Scientist: The target is an HTH merR-type domain-containing protein from Enterococcus.

Target sequence: MSHLFRKLVDNENLLVGISELSQMCDISPRQLRYWEQKGFIQSVPQEENAPRKYRLPTVVKVEMIKTFLDEGFTLAKAVEKADKKIKTAHHIRKVFSGVLQNLEVINERFTIISLGPVDDEGKILHIIHDEETERLQYEVLPANQTIDFKKFKQCTSKQAE

Starting minibinder: DDIDDVMDYLRHTAIVLIKIIIYRIANGTGNPEELARLAQQVVDTLRLLYFLSRIQRERERERQ

All structures and binding outcomes here are computed predictions, not measurements.

What does H12L do in the first trial?

Colleague: It is predicted to weaken binding. H12, in the binder's first helix, hydrogen-bonds to the target's E63 and rests against M64 and T67. With leucine, no reliable pose emerges. A purely greasy side chain may sit poorly beside that acidic group.

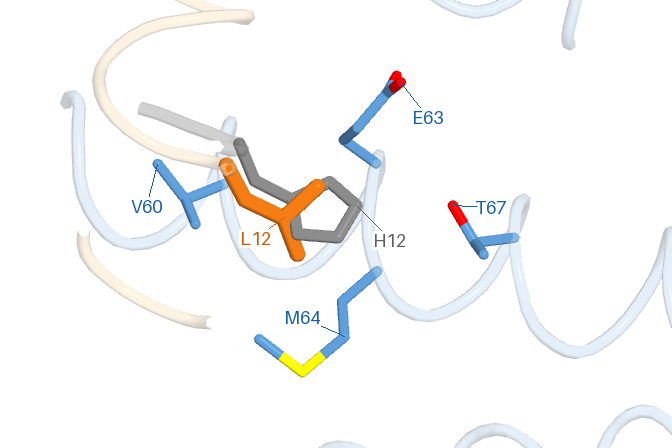
H12L near the target's V60, E63, M64 and T67, with the old side chain gray, the new one orange and target residues blue. Each close-up shows one of several predicted models, with close polar atoms joined by dashes; the text counts only contacts that most of the models share.

Scientist: How does Y9E fare?

Colleague: Predicted affinity falls sharply. The binder's Y9, also in the first helix, nestles among the target's V9, V60, M64, I86 and A89. The glutamate version cannot be placed with confidence, probably because a charge replaces a broad ring in hydrophobic surroundings.

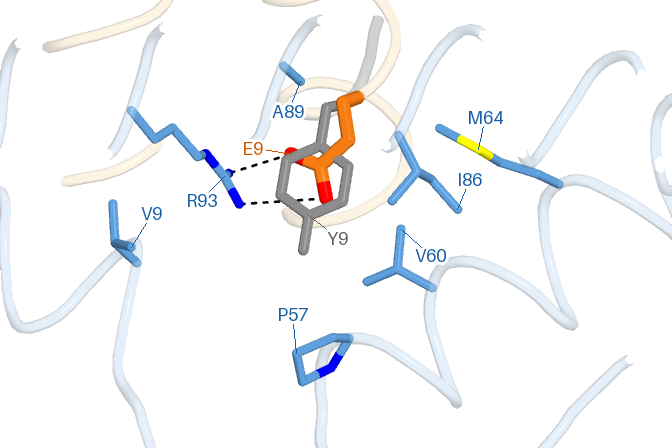
Y9E, with target residues including V9, V60, M64, I86 and A89.

Scientist: And D5Y together with K19R?

Colleague: A large predicted loss. In the binder's first helix, D5 forms salt bridges with the target's K84 and K85 and a hydrogen bond with T88, while K19 leans on the target's M24. The new pose is uncertain. Removing an acid beside lysines could be costly, but either change might be responsible.

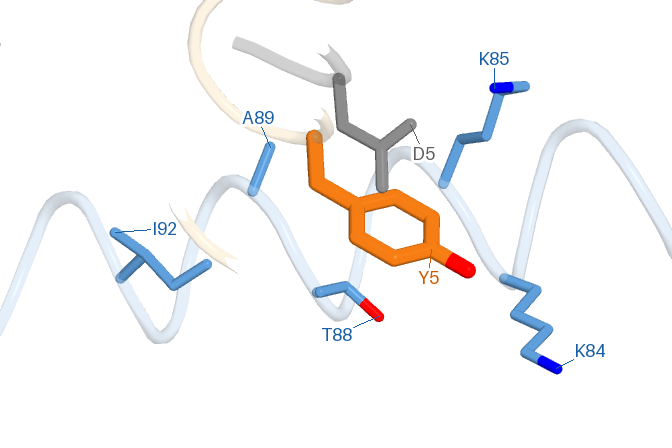
D5Y, with the target's K84, K85, T88, A89 and I92.

Scientist: What about D8R with Q41K?

Colleague: That ranks far lower and gives no dependable pose. The binder's D8 pairs with the target's K85, and Q41, in the second helix, hydrogen-bonds to the target's N11 and the backbone of D10. Arginine might repel K85, and lysine cannot accept hydrogen bonds as glutamine can, but the effects are not separated.

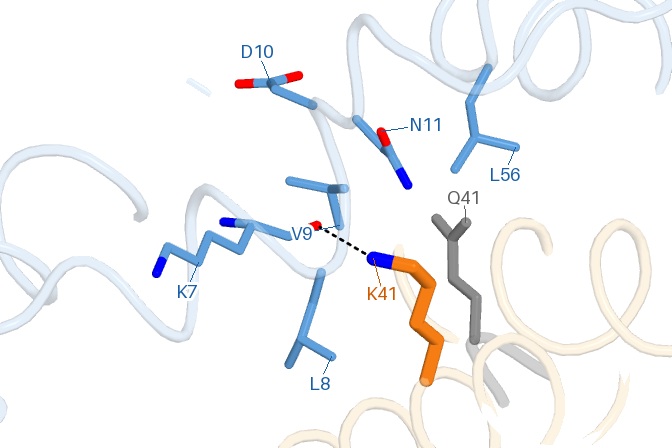
Q41K, with target residues including K7, D10 and N11.

Scientist: What happens with Y23R?

Colleague: Predicted affinity falls. Late in the binder's first helix, Y23 lies against the target's E20 and Q23. Arginine could in principle pair with E20, yet no convincing complex appears. The ring's flat surface may be worth more than a charge.

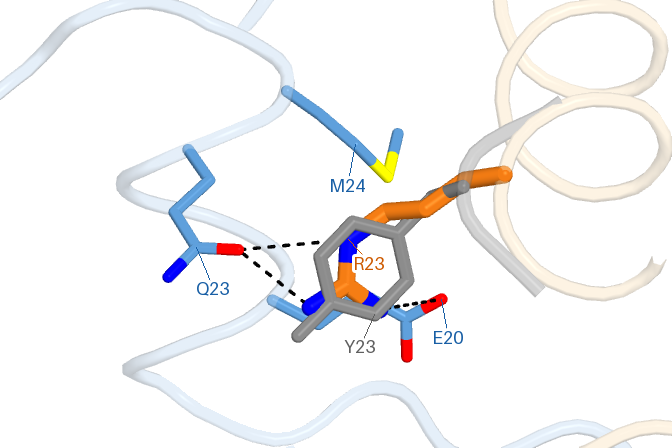
Y23R, with the target's E20, Q23 and M24.

Scientist: Suppose T45L and L48I go in together?

Colleague: They bring a predicted gain, and this becomes the best design so far. Both sit in the binder's second helix. T45 hydrogen-bonds to the backbone of the target's L8, whereas L45 packs against that leucine. I48 keeps L48's contact with L8 but loses the target's F5, and the binder's V6 loses the target's A89. Better hydrophobic cover for L8 may outweigh those losses, though neither change can take the credit alone.

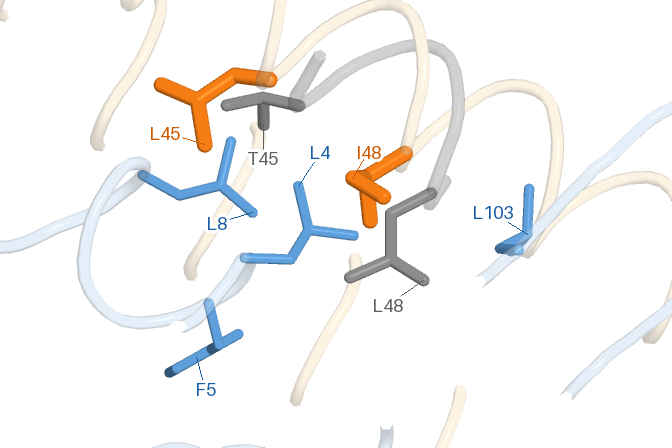
T45L and L48I, with the target's L4, F5, L8 and L103.

Scientist: On that background, what does Y50R do?

Colleague: It ranks about the same and is not kept. In this design Y50, in the binder's second helix, has no consistent target contact. Arginine adds a salt bridge to the target's E131, and the binder's R47 reaches the target's V105. Such a charge pair may simply compete poorly with water.

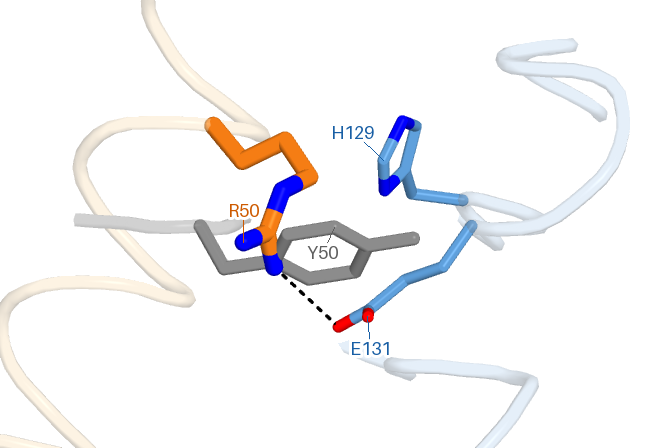
Y50R, with the target's H129 and E131.

Scientist: How about V16L plus D44E?

Colleague: The pair is predicted to weaken binding greatly, leaving the pose unresolved. V16, midway along the binder's first helix, fits against the target's V59, V60 and E63, while D44 in the second only grazes the target's L8. Crowding by the larger leucine is plausible, but D44E could contribute.

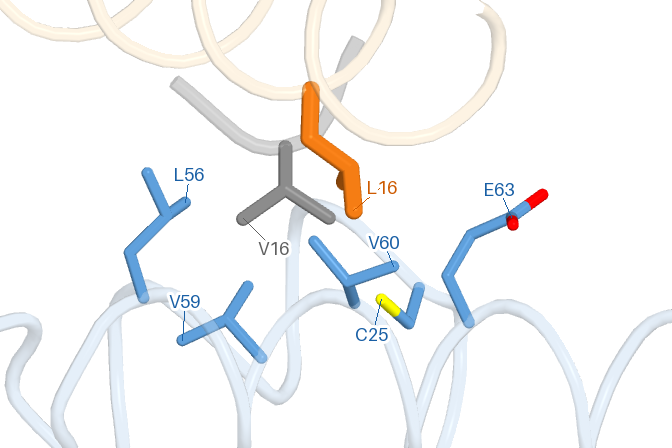
V16L, with target residues including V59, V60 and E63.

Scientist: Does reversing a charge with R61E matter?

Colleague: Predicted affinity is essentially unchanged, so R61 stays. Near the end of the binder's second helix, it just brushes the target's E134, and glutamate finds no lasting partner. That marginal contact seems to contribute little.

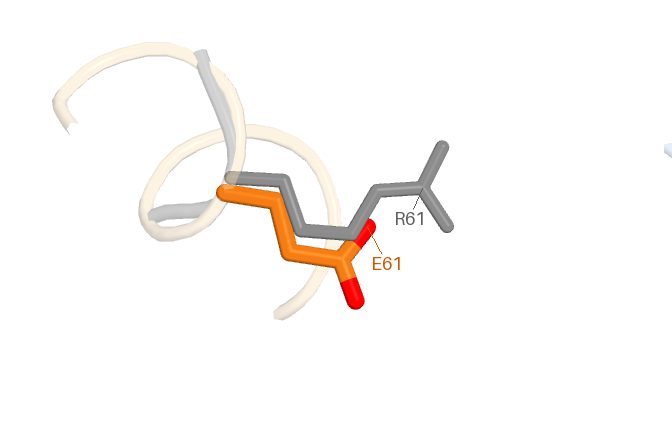
R61E, with the old binder laid onto the new pose and no target residue close enough to be drawn.

Scientist: What is the result for R24K?

Colleague: A large predicted loss, with no trustworthy pose. R24, late in the binder's first helix, makes a salt bridge with the target's E20 and a hydrogen bond to the backbone of L15. Lysine keeps the charge, but probably lacks the reach and the spread of hydrogen-bond donors to serve both.

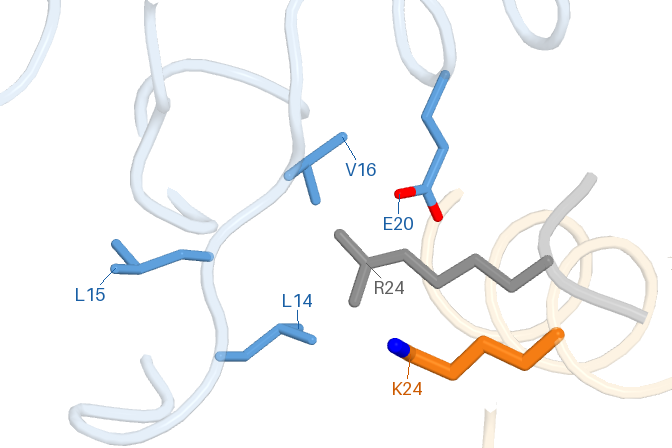
R24K, with the target's L14, L15, V16 and E20.

Scientist: And L10R?

Colleague: It ranks much lower, and the binder has no well-defined placement. L10, in the first helix, only skims the target's F5 and V9, so lost contacts hardly explain the size of the drop. Putting a charge beside those hydrophobic residues may be the problem.

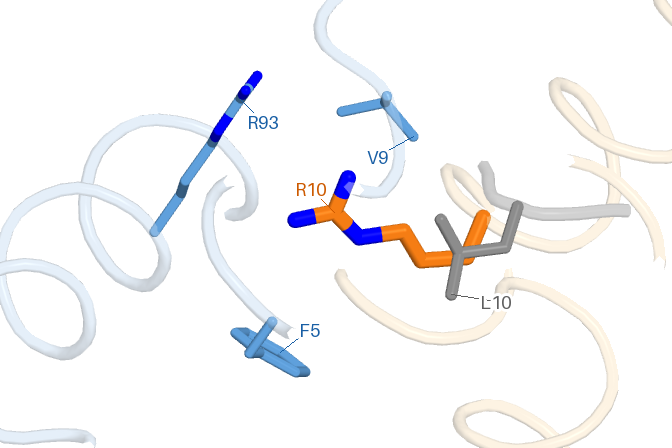
L10R, with the target's F5, V9 and R93.

Scientist: What comes of Y9S with L45I?

Colleague: Predicted affinity drops steeply, and the arrangement becomes uncertain. Here the binder's Y9 contacts the target's V60, I86 and A89, and L45 contacts the target's L8. Serine would leave the ring's space largely empty, while isoleucine alters the shape facing L8. This trial alone cannot divide the blame.

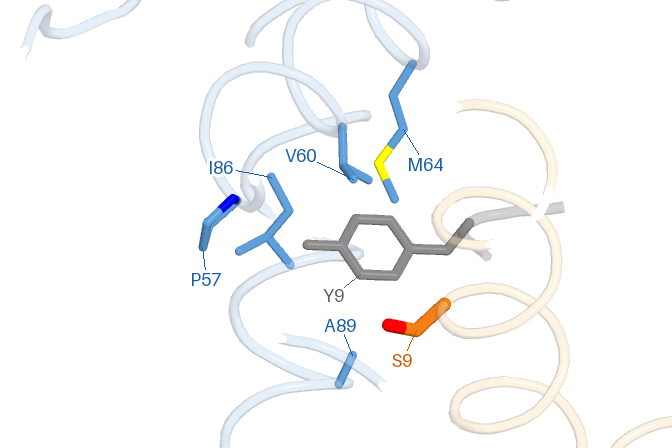
Y9S, with the target's P57, V60, M64, I86 and A89.

Scientist: Then what does L45I do by itself?

Colleague: It gives a predicted loss, though a milder one. Isoleucine still touches the target's L8. The binder's L10, H12 and T13 gain packing against the target's L8, E63 and V9 respectively, while its K19 loses a salt bridge to E63. Branching next to the backbone may fit less well here. The comparison also suggests that Y9S adds substantial harm in the paired trial.

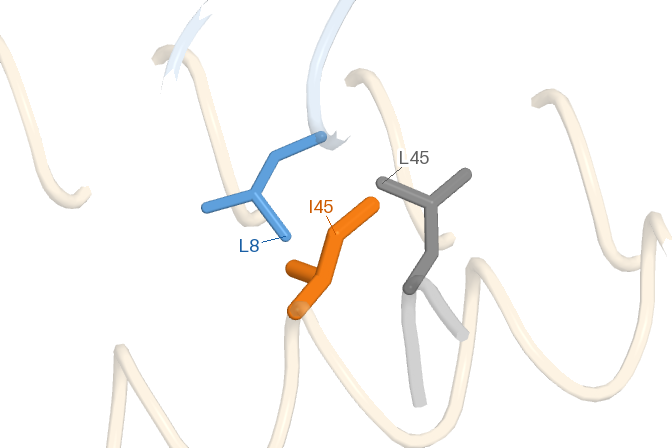
L45I, with the target's L8.

Scientist: How does D8E compare with the best design so far?

Colleague: It ranks lower. Like aspartate, the binder's glutamate lies against the target's K85 and forms a salt bridge with it, and the binder's D44 gains packing against the target's L8. The contacts do not account for the loss, though the longer, more flexible acid may cost more to hold in place.

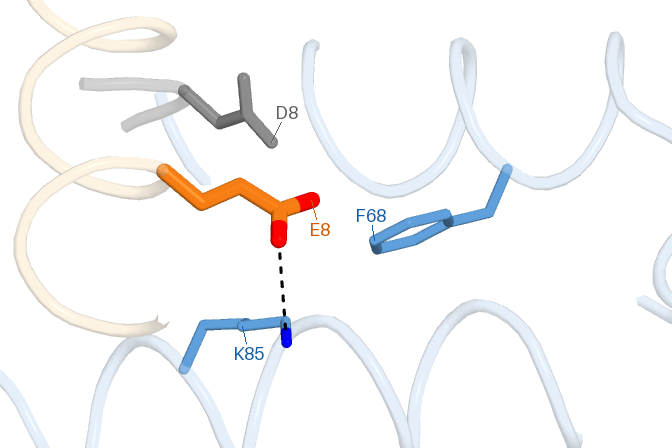
D8E, with the target's F68 and K85.

Scientist: What about D2P?

Colleague: It is predicted to strengthen binding and is carried forward. At the start of the binder's first helix, D2 rests on the target's T88, which proline scarcely reaches. The binder's R47 picks up the target's V105, but that also happens with Y50R, to no benefit. Proline is often comfortable in a helix's opening turn and may steady it, although the contacts offer no clear explanation.

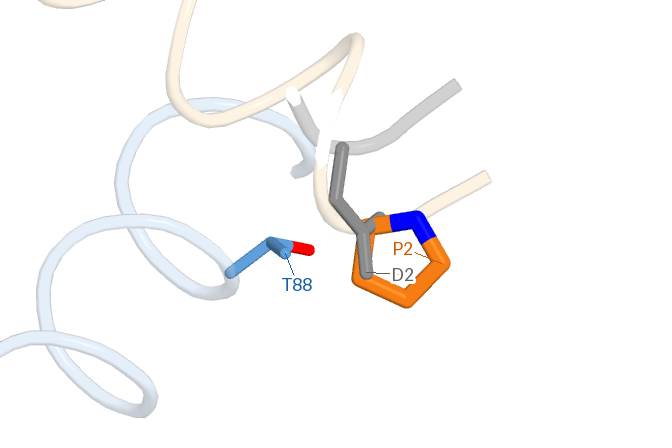
D2P, with the target's T88.

Scientist: With proline in place, how does V6L do?

Colleague: Predicted affinity rises, making this the best design so far. V6, early in the binder's first helix, contacts the target's I92. Leucine keeps that contact and extends to the target's A89, so it probably fills this hydrophobic patch more completely.

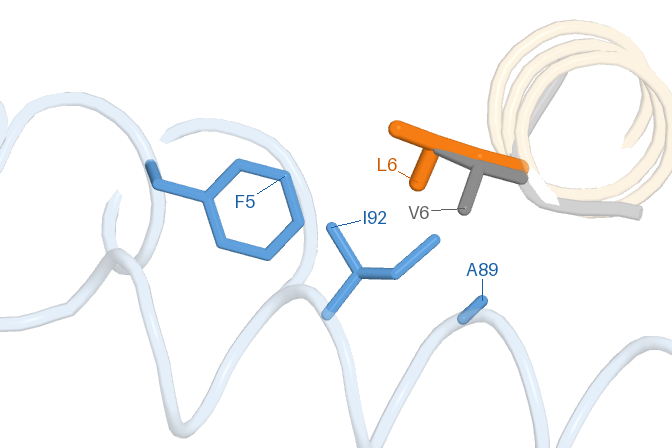
V6L, with the target's F5, A89 and I92.

Scientist: And F51V?

Colleague: A predicted loss. F51, in the binder's second helix, spreads across the target's strand residues T111, I113, I127 and H129. Valine retains only I113. The binder's R54 gains a hydrogen bond to the backbone of the target's E134, which apparently cannot replace the ring's coverage.

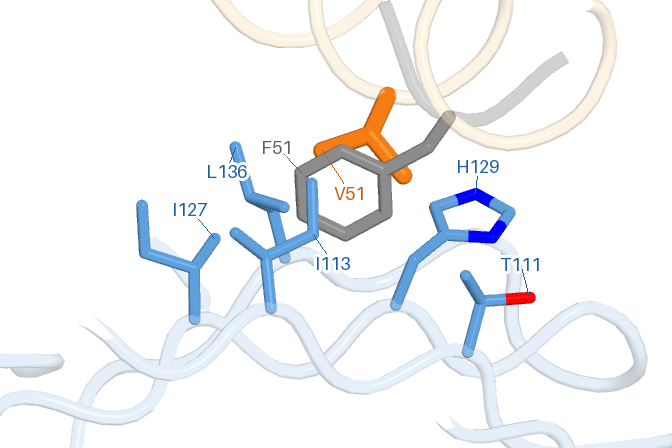
F51V, with the target's T111, I113, I127, H129 and L136.

Scientist: What does H12N do?

Colleague: It ranks about level, so histidine stays. Asparagine keeps contact with the target's M64 but gives up T67 and the hydrogen bond to E63. The binder's K19 and Q41 gain hydrogen bonds to the target's backbone at M24 and D10, respectively. The bond to E63 thus seems dispensable, and the earlier loss with leucine may reflect polarity or shape.

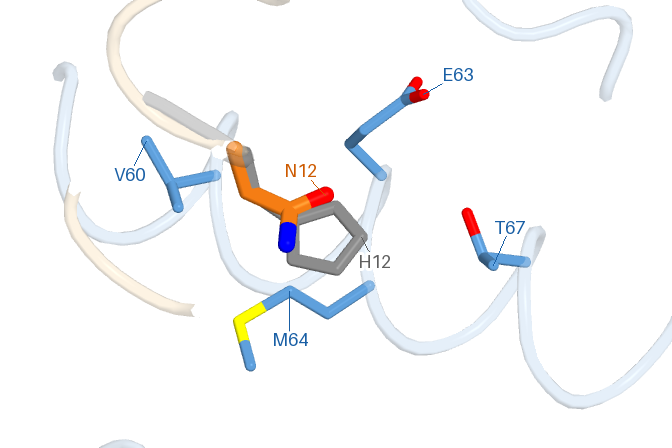
H12N, with the target's V60, E63, M64 and T67.

Scientist: Which design is best overall?

Colleague: The one carrying D2P, V6L, T45L and L48I. It shows a large predicted gain over the start, with a confidently modelled interface.

Final sequence: DPIDDLMDYLRHTAIVLIKIIIYRIANGTGNPEELARLAQQVVDLLRILYFLSRIQRERERERQ

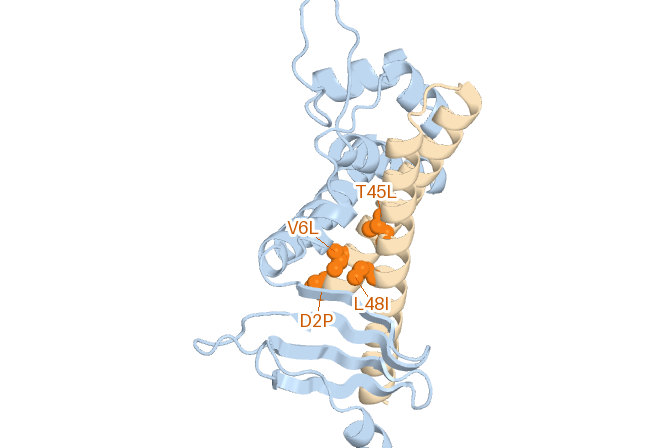
The final complex, with the target pale blue, the binder pale orange and side chains that differ from the start as orange spheres.

Scientist: So what does this target want from a binder?

Colleague: The predictions favor well-fitted hydrophobic side chains on both binder helices. On the first, that means leucine at 6 against the target's A89 and I92, tyrosine at 9 among its V60, I86 and A89, and leucine retained at 10. Tyrosine suits 23, against the target's E20 and Q23, and valine at 16 looks prudent, though it is only changed in a pair. On the second helix, they favor leucine at 45 together with isoleucine at 48 around the target's L8, and phenylalanine at 51 across its strands.

Among polar positions, the predictions favor arginine at the binder's 24 for the target's E20 and L15 backbone, aspartate at 8 for its K85, and histidine or asparagine at 12. Keeping the binder's D5 and Q41 is reasonable, again on paired evidence only. Proline is preferred at 2, while the changes tried at 50 and 61 make little difference.

They argue against charges at the binder's 9 and 10, against replacing the rings at 9, 23 and 51, and against assuming that similar residues are interchangeable: R24K, D8E and L45I each lower predicted affinity.